# A minibinder for a Paenibacillus WG repeat-containing protein

The target was a WG repeat-containing protein from Paenibacillus.

Target sequence: SMAQPFSEGLAFVERNGVTFYINKKGTKVIQGFKAGGLFKGGLAPAGQGQRYGYINTSGRFVIKSKFYWADDFNGELAVISLLVPNSREEIRGYVNRSGAIVWPPASELPNGVTKLQ

Starting binder: SLLEELLEIARGPEPVTEARAHRAYYLMRALVRETDDEDEIGSYKQHLYDAKYRFERENGKTFERPN

A model of the two together, with the target as the first chain:
Amino acid sequence: SMAQPFSEGLAFVERNGVTFYINKKGTKVIQGFKAGGLFKGGLAPAGQGQRYGYINTSGRFVIKSKFYWADDFNGELAVISLLVPNSREEIRGYVNRSGAIVWPPASELPNGVTKLQ
Amino acid sequence: SLLEELLEIARGPEPVTEARAHRAYYLMRALVRETDDEDEIGSYKQHLYDAKYRFERENGKTFERPN
């Protein structure tokens, strides 16, 4: 079993192969994600497998699952990555709280990266 | 095994240095490449989150994934 620290009243835990977020009373409040991170500003990275997005405290995606890796928000931005199709190349970027990739510019992304969505 | 090494970093007794946290990232990527099973992939990525948060707790600084 495993437990991440509480952040904004919720913690991602694993018990007997099942993963979920609990509140401080130990109540399951979000389930259905194999992996998840810390809530910062009401958003946490989460996903089932290959692709990650950001969920709100109700467990609903605010930023759709499209990133190869998604870090916790630090203020207004979160570090993310995108995997280049048919390549070992991973493109690091930053997403804002509305889900826009604010860096790198779309003109600097290799062809096919946007088709991974 | 690669999985045993990843779990040792995420859950083992030794401190998670920056080098070991970076190693965990590369191990996760290697493991993900070897399977199409979404549950396995999710598990490997969760182990990386665990290593990341352990690194941050033990070192008092933000995990910076390698280039």

All structures and binding outcomes here were predicted by computation, not measured.

## Trial 1: K45R

K45R, in the binder's third helix, ranked lower than the starting design, which remained the reference. The lysine had hydrogen-bonded to the backbone of target Q50 and Y68 while packing against Y52 and Y68. Arginine kept the packing and the Y68 bond but traded Q50 for G49, and binder E38 also lost its bond to Q50. The broader guanidinium group may have fitted less neatly here.

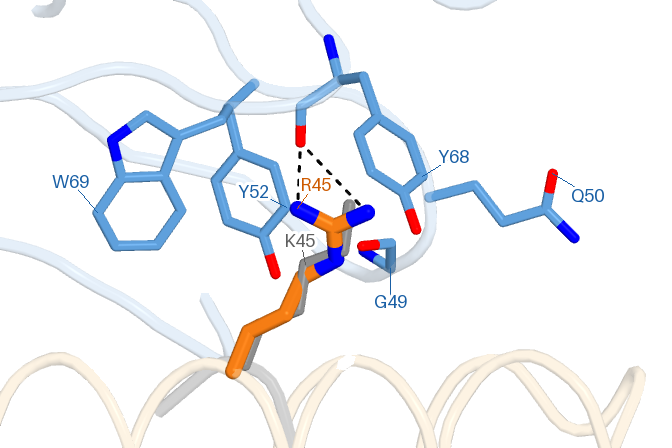
K45R near target G49, Q50, Y52, Y68 and W69, with the old side chain gray, the new one orange and target residues blue. Dashes in these pictures mark polar contacts in a single prediction; only those that persist from model to model count as bonds in the text.

## Trial 2: R11I, R33M, E38Q

Together, R11I, R33M and E38Q ranked far lower and were dropped. Binder R11, in helix 1, had only grazed target M2 and E14. In helix 2, R33 had lain against target R88 despite their like charges, and in helix 3, E38 had bonded to the target's Q50 backbone. The variant had no reliable placement on the target, and no single change could be blamed.

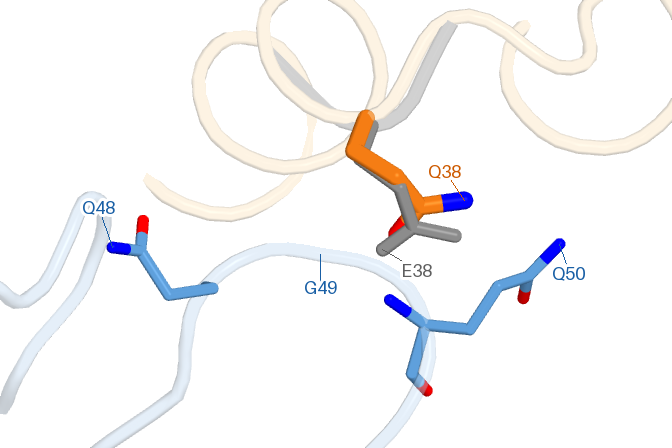
E38Q beside target Q48, G49 and Q50, with the variant overlaid on the earlier pose.

## Trial 3: S43N, L48A, E64P

The design carrying S43N, L48A and E64P ranked lower, leaving the reference unchanged. In helix 3, position 43 just brushed target K34 either way, and A48 still met target W69, though with a smaller side chain. Proline at loop position 64 removed a salt bridge to target R92. New contacts elsewhere, including binder M28 against target W69, apparently did not compensate.

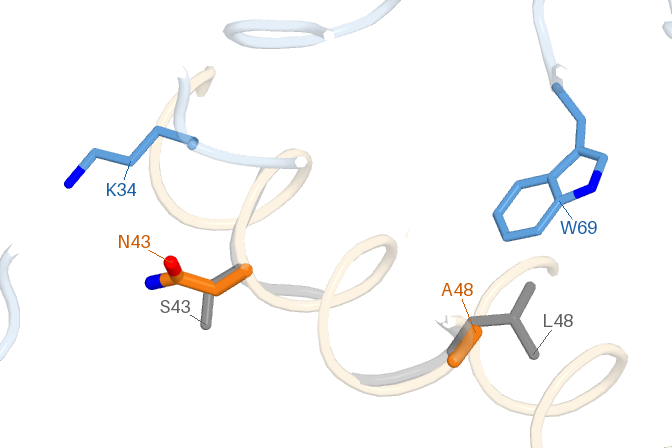
L48A and S43N with target W69 and K34.

## Trial 4: D50F

D50F ranked higher and became the reference. Both side chains at this helix 3 position packed against target M2, but a phenyl ring probably suited the nonpolar methionine better than a carboxylate, which is costly to shield from water. Neighboring binder residues adjusted: Q46 left target F12 and moved its hydrogen bond from the G36 backbone to that of K34, while Y49 exchanged contact with target G36 for Y52.

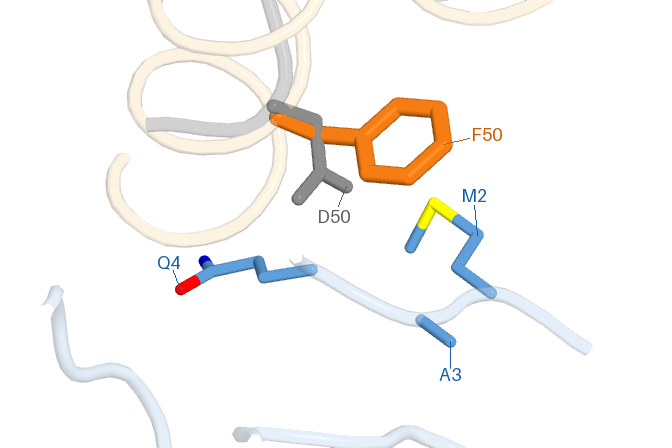
D50F beside target M2, A3 and Q4.

## Trial 5: H47R, R65V

Pairing H47R with R65V gave a higher-ranking design, and both were carried forward. In helix 3, histidine had hardly reached target M2, whereas arginine packed against it and formed a salt bridge with target E14, which binder R11 gave up. In the loop, V65 preserved packing on target W69 and R92, shedding both a salt bridge to E90 and a like-charge approach to R92. Either change could have contributed.

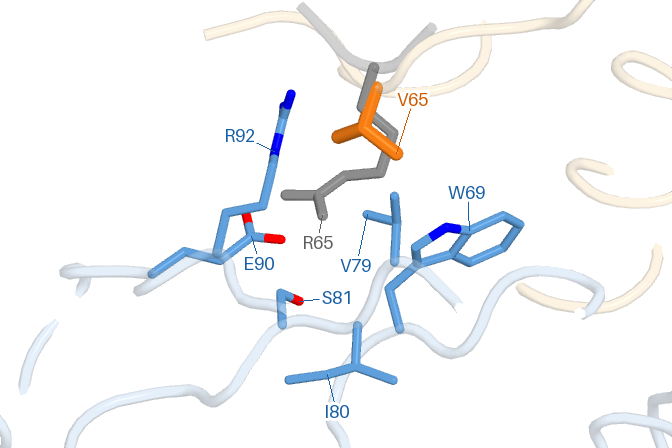
R65V among target W69, V79, I80, S81, E90 and R92.

## Trial 6: D39Y, I41Y

D39Y with I41Y ranked far lower than the reference, and neither was kept. In helix 3, D39 had formed a salt bridge with target K34, and I41 had rested on the target loop at G49 and Q50. No dependable pose emerged with the tyrosines. Crowding against that loop was one possible cause, though the pair could not be separated.

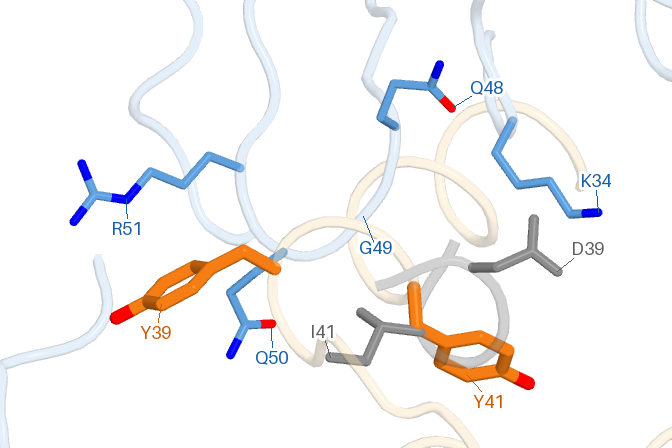
D39Y and I41Y, superimposed on the earlier pose, near target K34 and Q48 through R51.

## Trial 7: I41G, R47L

The combination of I41G and R47L also ranked far lower and was set aside. Without a side chain, binder position 41 made only faint contact with target G49 and Q50, and glycine may also have loosened the helix. L47 still packed on target M2 but could not pair with E14. New contacts from binder V32 to target Q50 and from binder N67 to target R92 did not rescue the design.

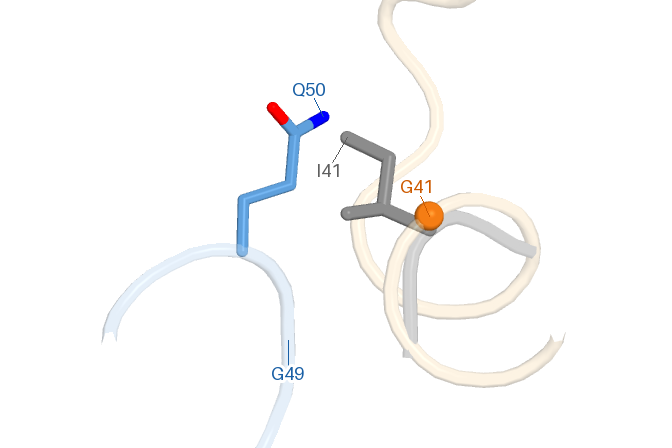
I41G opposite target G49 and Q50.

## Trial 8: Q46R

On its own, Q46R ranked far lower, so glutamine stayed. Binder Q46, in helix 3, had packed against the target strand residues F12 and A35. The variant could not be placed with confidence, suggesting that this site had little room for a longer, positively charged side chain.

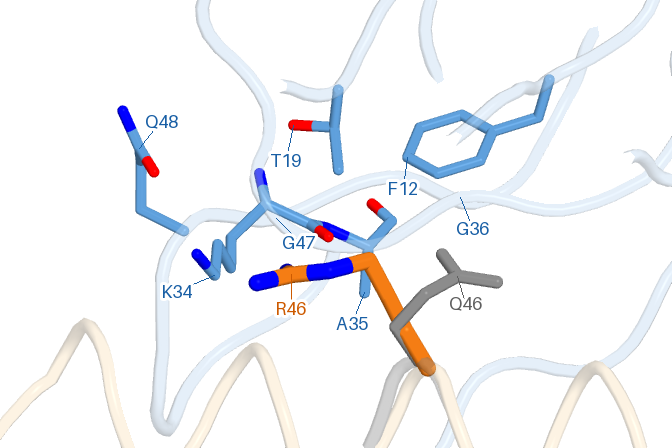
Q46R modelled onto the earlier pose among target F12, T19, K34, A35, G36, G47 and Q48.

## Trial 9: Y53M, N67A

Y53M and N67A together ranked lower and were discarded. Binder Y53, in helix 3, had packed against target Q4, G37, L38 and D72 and hydrogen-bonded to D72 and the L38 backbone. Methionine retained only the packing on Q4 and L38. Terminal position 67 scarcely touched target R92 before or after, so the missing ring and hydroxyl seemed the likelier cause.

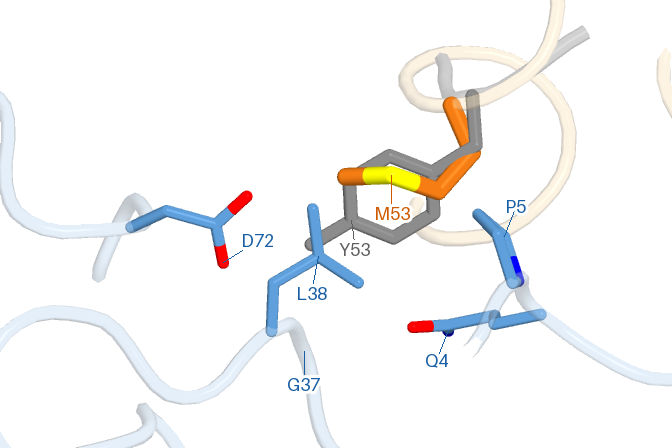
Y53M with target Q4, P5, G37, L38 and D72.

## Trial 10: K45E

Reversing a charge with K45E produced a design that ranked far lower, and the reference stood. No convincing complex was predicted. The binder's lysine could donate hydrogen bonds to the backbone carbonyls of target Q50 and Y68. Glutamate, shorter and negatively charged, could not, and would probably have been repelled by those oxygens.

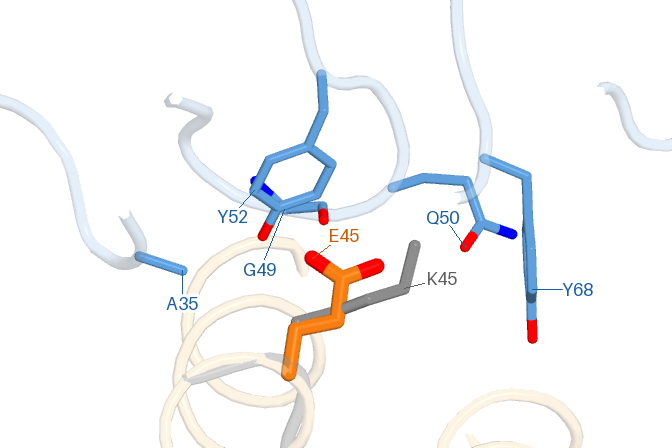
K45E, laid over the earlier pose, near target A35, G49, Q50, Y52 and Y68.

## Trial 11: K45R

Tried on the updated reference, K45R again ranked lower and was not adopted. This time arginine reproduced the lysine's backbone bonds to target Q50 and Y68 and its packing on Y52 and Y68, and binder N67 gained a bond to target R92. The contacts therefore did not explain the drop, although both arginine trials pointed to a preference for lysine's compact tip.

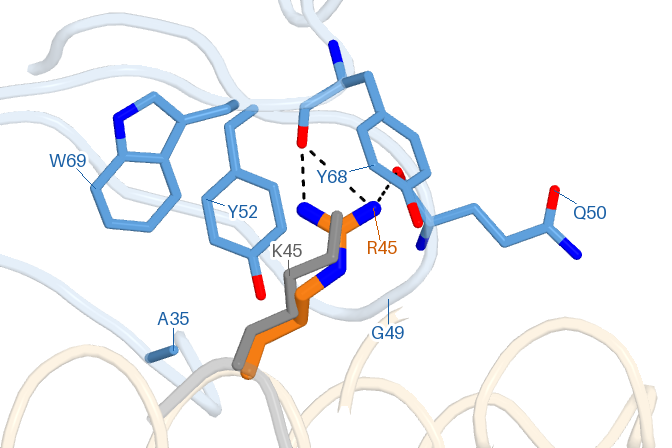
K45R surrounded by target A35, G49, Q50, Y52, Y68 and W69.

## Trial 12: R29Y

R29Y, in the binder's second helix, ranked lower, and arginine was retained. Tyrosine still packed on target Y68 and bonded to the R88 backbone, but the salt bridge to E90 was gone. Binder Y25 also lost its packing on target W69. With valine at binder position 65, losing the remaining positive partner of E90 may have been costly.

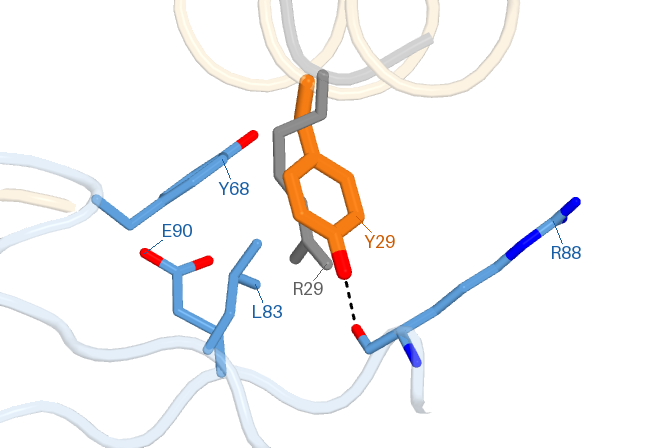
R29Y near target Y68, L83, R88 and E90.

## Trial 13: D39N

D39N ranked about level with the reference, which was left as it was. The binder's aspartate had packed against target K34 and formed a salt bridge with it, while neutral asparagine only brushed it. That charge pair evidently added little, making its loss an unlikely explanation for trial 6.

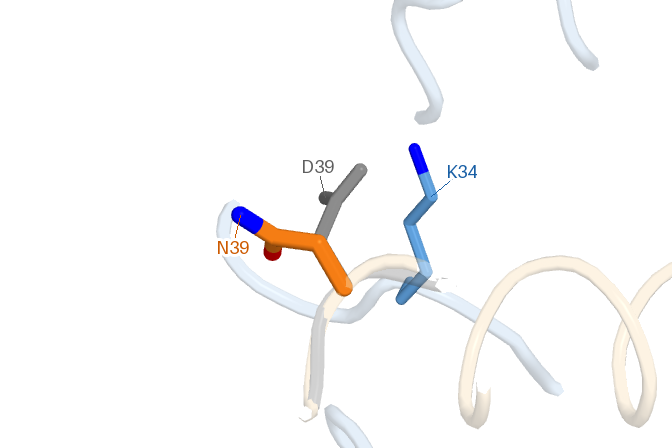
D39N next to target K34.

## Trial 14: Y25D, E38Q, V65R

Y25D, E38Q and V65R ranked higher as a set and formed the new reference. In helix 2, D25 gave up the tyrosine's packing on target W69 and its hydrogen bond to E90. Q38 kept the bond to the target's Q50 backbone. The restored R65 packed on target W69 and R92, formed a salt bridge with E90 and bonded to R92 through its own backbone, despite their like charges.

Meanwhile, binder R29 lost its links to target E90 and R88, so R65 appeared to take over as the partner of E90. The gain could not be assigned to any one change.

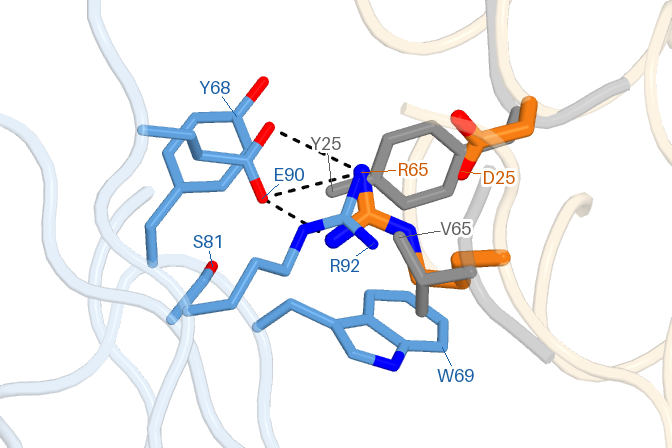
V65R and Y25D with target Y68, W69, S81, E90 and R92.

## Trial 15: Y53F, R57S

With Y53F and R57S, the design ranked far lower, and both were rejected. It had no trustworthy pose. Binder R57, in helix 3, had made no lasting target contact, whereas phenylalanine at 53 removed the hydroxyl that could bond to target D72 and the L38 backbone. That loss was a plausible contributor, but M53 had held a pose without those bonds, so R57S may also have mattered.

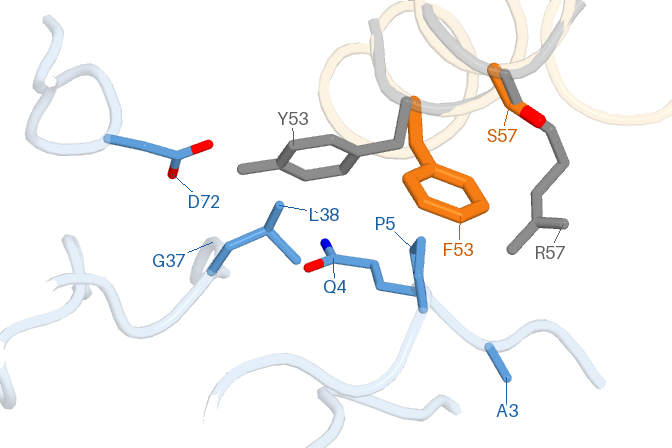
Y53F and R57S, placed on the earlier pose, with target A3, Q4, P5, G37, L38 and D72.

## Trial 16: I41F

The single change I41F ranked far lower, and isoleucine remained. The binder's packing against target G49 and Q50 gave way to an uncertain placement. Taken with the tyrosine and glycine variants, this suggested that the loop needed a medium-sized nonpolar partner, with a ring too bulky and glycine too small.

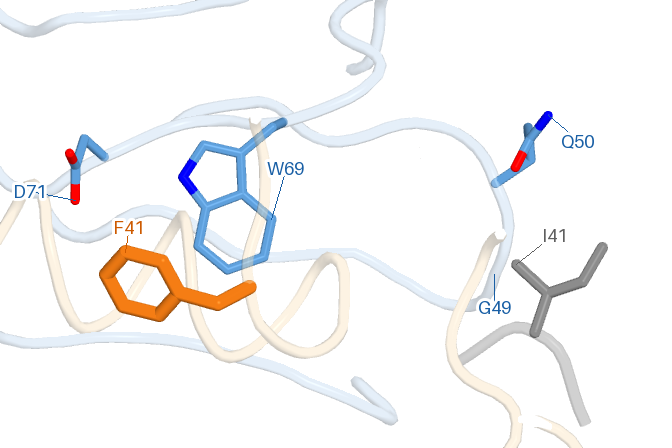
I41F overlaid on the earlier pose, with target G49, Q50, W69 and D71.

## Trial 17: I41Y, R47I, F50Y

I41Y, R47I and F50Y ranked far lower in combination and were not kept. The binder shifted on the target, leaving Y41 and I47 without stable contacts. Binder F50 had covered target M2, A3, Q4 and F12, whereas Y50 lay against W69 and hydrogen-bonded to D71. Given trial 16, the ring at 41 may have been enough to disturb the pose, though the other changes could have contributed.

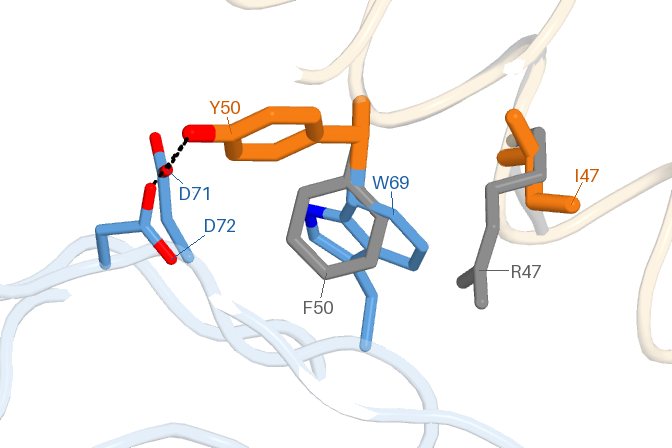
F50Y and R47I near target W69, D71 and D72, with the old binder laid onto the new pose.

## The final design

The best design came from trial 14 and ranked far higher than the start, with a confidently predicted interface. It carried Y25D, E38Q, H47R and D50F, while position 65 had returned to arginine.

Final binder: SLLEELLEIARGPEPVTEARAHRADYLMRALVRETDDQDEIGSYKQRLYFAKYRFERENGKTFERPN

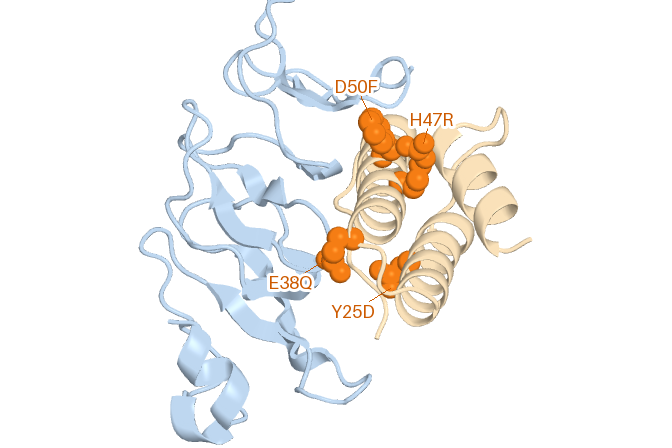
The final complex, with the target pale blue, the binder pale orange and side chains that differ from the start as orange spheres.

## What this target wants from a binder

The predictions favored an interface carried by helix 3. They preferred isoleucine at binder position 41 against target G49 and Q50, lysine at 45 for the Q50 and Y68 backbone, and glutamine over arginine at 46 beside A35. Binder F50 supplied a nonpolar ring for the patch around target M2, and Y53 offered both a ring and a hydroxyl near L38 and D72. Binder L48 and Y49 packed on target W69, and K52 paired with target D72, although none of these three was tested alone.

At the edges, the higher-ranking designs kept an arginine, at binder position 29 or 65, paired with target E90. R47 against target M2 was also carried forward, while the charge on binder D39 appeared dispensable. The predictions argued against aromatic rings at 41, arginine or glutamate at 45 and arginine at 46. Less certainly, since other changes came with them, they disfavored glycine at 41 and replacing the tyrosine at 53.